# Editing a nanobody against yeast PCC1

The starting design was a 125-residue nanobody that sat across a strand and a helix of PCC1, a subunit of the EKC/KEOPS complex of Saccharomyces cerevisiae.

Target sequence: MTSKREKSLDHTLELKIPFETERQATIATKVLSPDPILKPQDFQVDYSSEKNVMLVQFRSIDDRVLRVGVSSIIDSIKTIVEAMDVLS

Starting nanobody: DVQLVESGGGLVQPGGSLRLSCAASGFTSSIKAMGWFRQAPGKEREFIGAIVVGTGIEYYAVSEKGRFTISRDNSKNTLYLQMNSLRPEDTAVYYCAAAIEDSYLFGLEEAFDYWGQGTLVTVSS

Structure prediction before any mutation:
Amino acid sequence: MTSKREKSLDHTLELKIPFETERQATIATKVLSPDPILKPQDFQVDYSSEKNVMLVQFRSIDDRVLRVGVSSIIDSIKTIVEAMDVLS
Amino acid sequence: DVQLVESGGGLVQPGGSLRLSCAASGFTSSIKAMGWFRQAPGKEREFIGAIVVGTGIEYYAVSEKGRFTISRDNSKNTLYLQMNSLRPEDTAVYYCAAAIEDSYLFGLEEAFDYWGQGTLVTVSS
Repeated sequence: MTSKREKSLDHTLELKIPFETERQATIATKVLSPDPILKPQDFQVDYSSEKNVMLVQFRSIDDRVLRVGVSSIIDSIKTIVEAMDVLS
Repeated sequence: DVQLVESGGGLVQPGGSLRLSCAASGFTSSIKAMGWFRQAPGKEREFIGAIVVGTGIEYYAVSEKGRFTISRDNSKNTLYLQMNSLRPEDTAVYYCAAAIEDSYLFGLEEAFDYWGQGTLVTVSS
């Protein structure tokens, strides 16, 4: 019996994103967390914050999928930072 | 152009700590990010971590489980790698790298344009 080869999310990356305040890091974490993942078997992301730092942990099946996913989230972070600057 | 020179490598016992330095010179104002990679004998070059100049965003390979910390001294254009709880499998040549173009993934070798010559770290009793 041939065993089914399962995909492994073994291509990983962690970002530590510093904000000016703890409140900004918390808000960014809450804004990003609900975003749906199109192919969860290929790419996963986890958000958390501690003090003024947002921690983002990525897991992916390969480096290309990782690059695309990280790029998308960096774009979202830029949008959030720009919104914070306008409201300040 | 950018030149990178690593230092601080050497022989260290298991459980020990070591701090690597990478001095950047030349056209350093063009640098967007700096990072550390390593290559153990017979293995592919492996990403350790990177830091984005200006924003301070740090990228880490999760496999190190917080034993390694990257930092940068902007005033000296020097990148550091603090390595703690060293193990024999950490034995490798450690490379500093610099990127001059913005990239969304500084965890890949192709994101980096300039490379140092490497510094050898040997973890053995």

Residues are numbered sequentially along each chain, not by an antibody scheme. All structures, and every rise or fall in binding, were computed predictions that no measurement confirmed.

Along the strand, binder E58 in CDR2 and framework Y60 made backbone-to-backbone hydrogen bonds with target K16 and E14, respectively. Around them, binder I57 touched target I17, Y59 lay against target L13 and L15, and framework F47 and V62 also met target L13. CDR3 covered the helix. There, binder Y104 rested on target S71, I74, D75 and K78, hydrogen bonding to the last two, and binder L105 leaned on target R67.

Each mutant was made from, and compared with, the best design up to that point, called the parent sequence.

## L105Y

L105Y ranked far worse than the starting design. The CDR3 leucine had contacted target R67, but with tyrosine the nanobody could not be placed reliably. Either the ring or its polar hydroxyl might have been responsible. The parent sequence was kept.

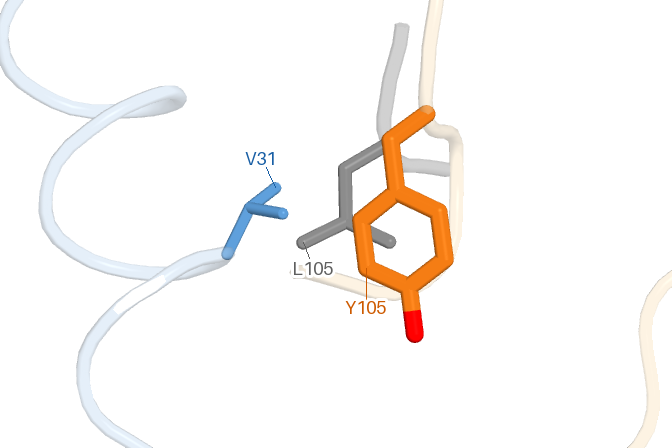
L105Y near target V31, with the old binder laid onto the new pose, the old side chain in gray, the new in orange and the target residue in blue. Dashes in these pictures mark polar contacts in a single prediction; some don't hold up in repeat predictions, and the text doesn't count them.

## G56V

Computed binding fell sharply with G56V, and the edit was dropped. This CDR2 glycine had only grazed target K16 and P18, and the mutant had no dependable pose. Glycine allows backbone angles that strain a branched residue such as valine, so the loop's shape may have suffered.

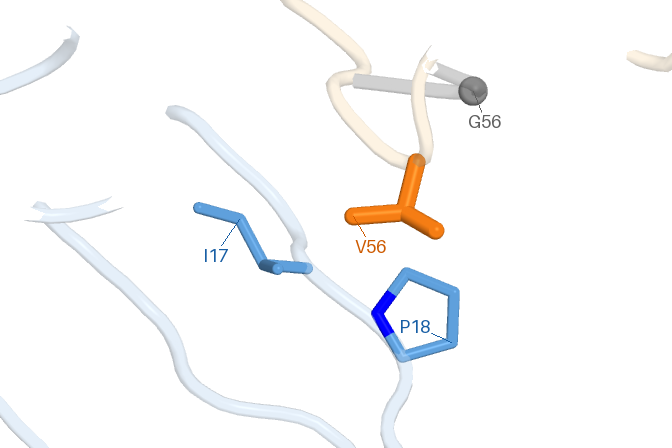
G56V with target I17 and P18, the old binder overlaid on the new pose.

## L105F

L105F was a better predicted binder and became the parent sequence. Where leucine had met only target R67, phenylalanine also reached L13, L66 and V70, a nonpolar patch spanning the target's strand and helix. A ring evidently fitted here, which suggests that tyrosine's problem was its hydroxyl, a group that is costly to bury without a partner.

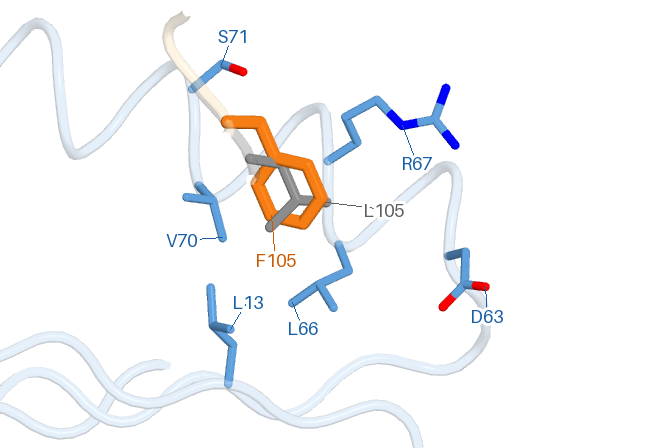
L105F among target L13, D63, L66, R67, V70 and S71.

## Y59A

Y59A ranked worse and was not kept. The CDR2 tyrosine had covered target L13 and L15, whereas alanine reached only L13. CDR3 contacts changed too: binder F105 lost target L13 and V70, and binder Y104 lost target S71 while gaining a hydrogen bond to K78. The ring at position 59 probably both shielded the strand's leucines and supported neighboring packing.

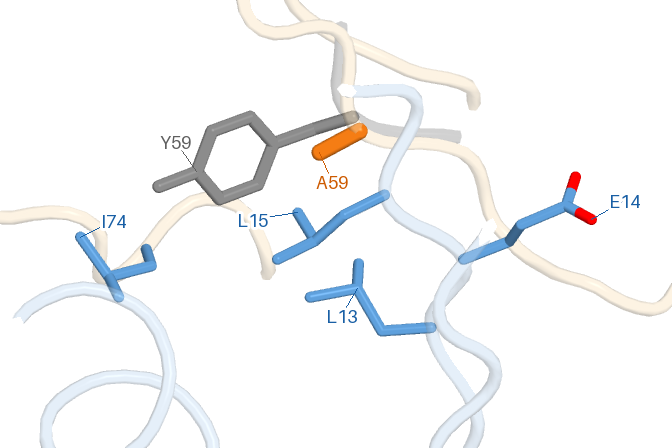
Y59A beside target L13, E14, L15 and I74.

## T55I

With T55I, computed binding was essentially unchanged, so the parent sequence stood. The CDR2 threonine had scarcely reached target P18, while isoleucine met target K78 and V81. Binder I57 also picked up target L15 and I74, and binder E58 settled against target K16. These extra contacts brought no clear benefit.

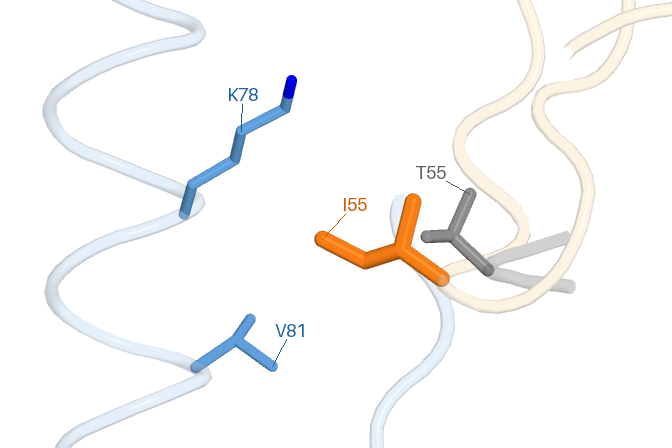
T55I with target K78 and V81.

## I57D

By the model, I57D was far less likely to bind, and it was discarded. Isoleucine in CDR2 had made a hydrophobic contact with target I17; with aspartate, no trustworthy complex emerged. A likely reason is the cost of stripping water from a charged group at a nonpolar surface.

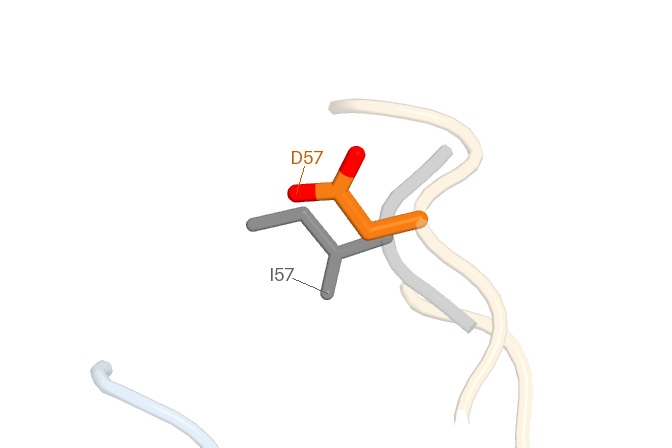
I57D with the old binder overlaid on the new pose and no target residue near enough to draw.

## T55V

T55V was a poorer predicted binder than the parent sequence, which kept its threonine. Valine traded the faint contact with target P18 for one with V81. Elsewhere, binder Y59 reached target I74, and target K78 gained a salt bridge from binder D102 and a backbone hydrogen bond from binder S103. These gains did not explain the decline.

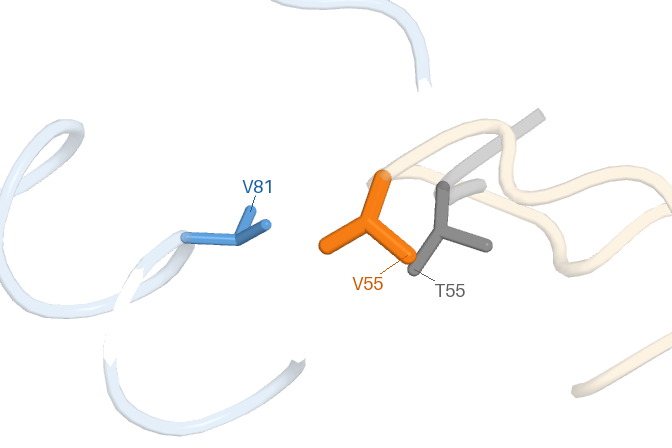
T55V next to target V81.

## F105R

F105R sent computed binding steeply down, and phenylalanine stayed. The ring had lain against target L13, L66, R67 and V70, but the arginine mutant's placement was uncertain. A positive charge plausibly suited neither the nonpolar patch nor the like charge of target R67.

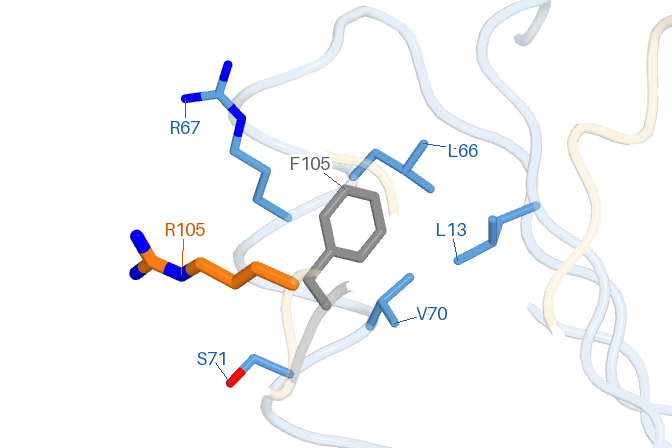
F105R with target L13, L66, R67, V70 and S71.

## Y104R

The Y104R mutant ranked far worse and was set aside. In the parent sequence, this CDR3 tyrosine rested on target S71 and K78; arginine left no reliable pose to inspect. Losing the ring and bringing a positive charge toward target K78 could both have contributed.

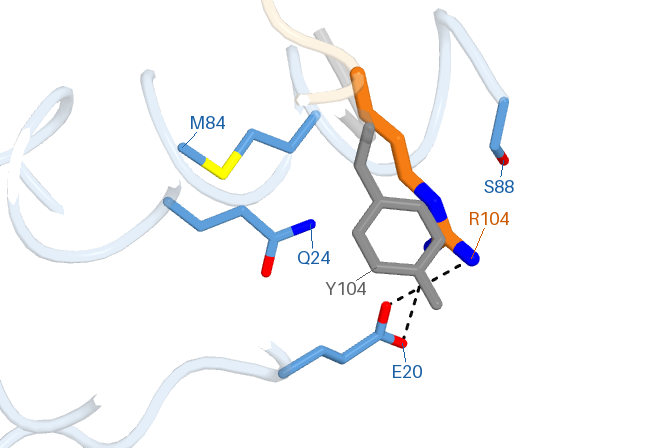
Y104R with target E20, Q24, M84 and S88, the old binder superimposed on the new pose.

## E58W

E58W made a much poorer predicted binder and was not carried forward. The CDR2 glutamate had paired its backbone with that of target K16, and the mutant found no convincing position. Tryptophan can make the same backbone bond, so that contact alone did not explain the result. Its bulk may have disturbed the pairing.

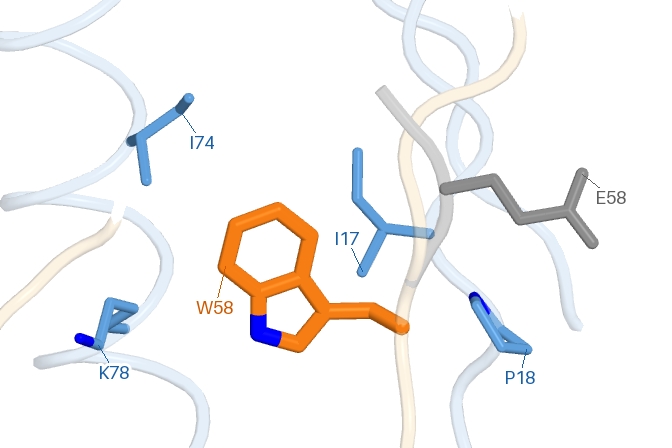
E58W with target I17, P18, I74 and K78, the old binder laid over the new pose.

## G107Y

Computed binding rose greatly with G107Y, making L105F+G107Y the parent sequence. The CDR3 glycine had made no consistent contact, whereas tyrosine covered target L13, L66 and V70. Binder F105 gave up target L13 and V70 and gained S71, while binder Y104 regained its hydrogen bond to target D75. The new ring appeared to take over the nonpolar patch, leaving its neighbors to engage the helix.

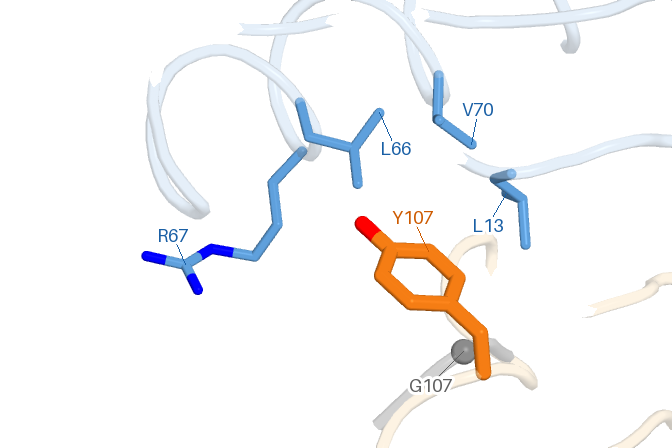
G107Y against target L13, L66, R67 and V70.

## L108Y

L108Y was far less likely to bind, by the model, so leucine remained. That CDR3 residue had touched target R67, and with tyrosine the complex was poorly defined. There may have been no room for another rigid ring in this part of the loop.

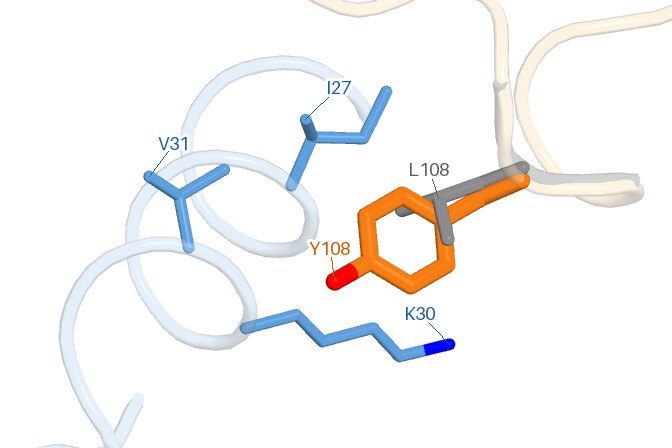
L108Y with target I27, K30 and V31, the old binder overlaid on the new pose.

## Y107F

Y107F ranked far worse and was dropped. Phenylalanine kept the contacts with target L13, L66 and V70 and added R67, while binder V62 lost target E14. Such modest changes did not account for so large a fall. The edit removed only the hydroxyl, which therefore seemed to matter, although no hydrogen bond from it to the target had been seen.

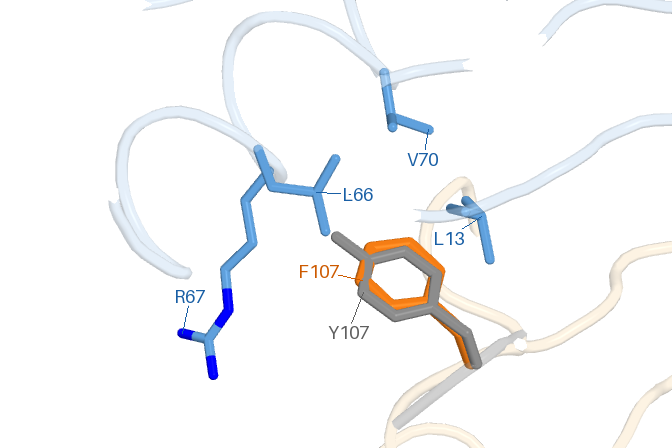
Y107F among target L13, L66, R67 and V70.

## Y59R

Y59R lowered computed binding a great deal, leaving the parent sequence as it was. Tyrosine had covered target L13 and L15, and arginine gave no credible placement. Together with Y59A, this suggested that length alone was not enough and that those leucines favored a broad, uncharged partner.

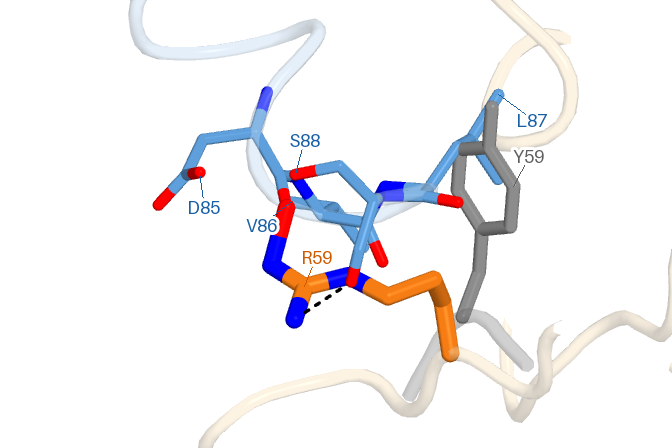
Y59R with target D85, V86, L87 and S88, the old binder superimposed on the new pose.

## I57W

I57W ranked better and joined the parent sequence. Isoleucine had contacted only target I17, whereas tryptophan spanned L15 and I17 on the target's strand and I74, I77 and K78 on its helix. Binder F105 also recovered target V70. The large indole probably filled the mostly hydrophobic groove between strand and helix, consistent with aspartate's poor showing here.

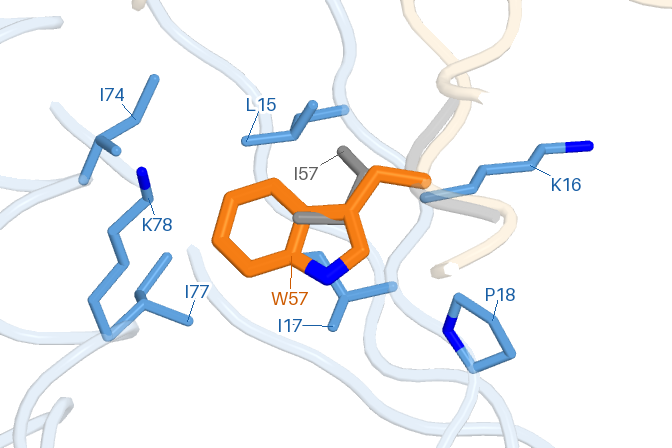
I57W with target L15, K16, I17, P18, I74, I77 and K78.

## I57W+L105F+G107Y

The best design overall carried I57W+L105F+G107Y. It was a far better predicted binder than the start, and its interface was modelled with confidence.

Final nanobody: DVQLVESGGGLVQPGGSLRLSCAASGFTSSIKAMGWFRQAPGKEREFIGAIVVGTGWEYYAVSEKGRFTISRDNSKNTLYLQMNSLRPEDTAVYYCAAAIEDSYFFYLEEAFDYWGQGTLVTVSS

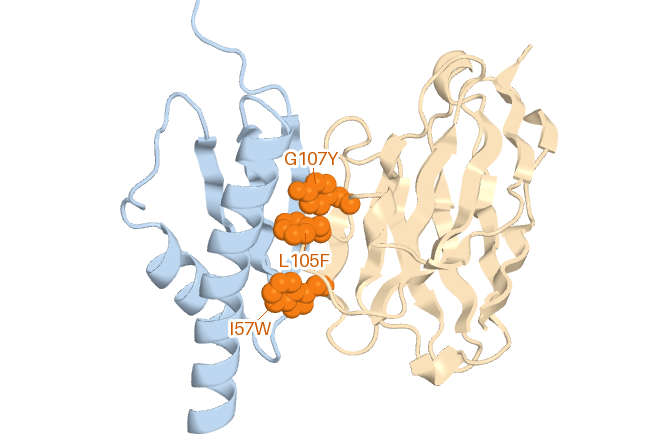
The whole final complex, with the target pale blue, the binder pale orange and the side chains of I57W+L105F+G107Y as orange spheres.

The predictions favored aromatic side chains along the nonpolar seam between PCC1's strand and helix. Binder W57 bridged the two, Y59 covered target L13 and L15, and Y107 covered target L13, L66 and V70. Binder Y104, F105 and L108 held the helix, while the backbones of binder E58 and Y60 paired with the strand. The exact ring mattered, with phenylalanine preferred at binder position 105 and tyrosine at 107.

The predictions disfavored the charged residues tried at binder positions 57, 59, 104 and 105, as well as trimming Y59 to alanine. Nor did they reward size or hydrophobicity everywhere: the larger replacements for binder G56, E58 and L108 ranked far worse, and nonpolar replacements for binder T55 added contacts without raising computed binding.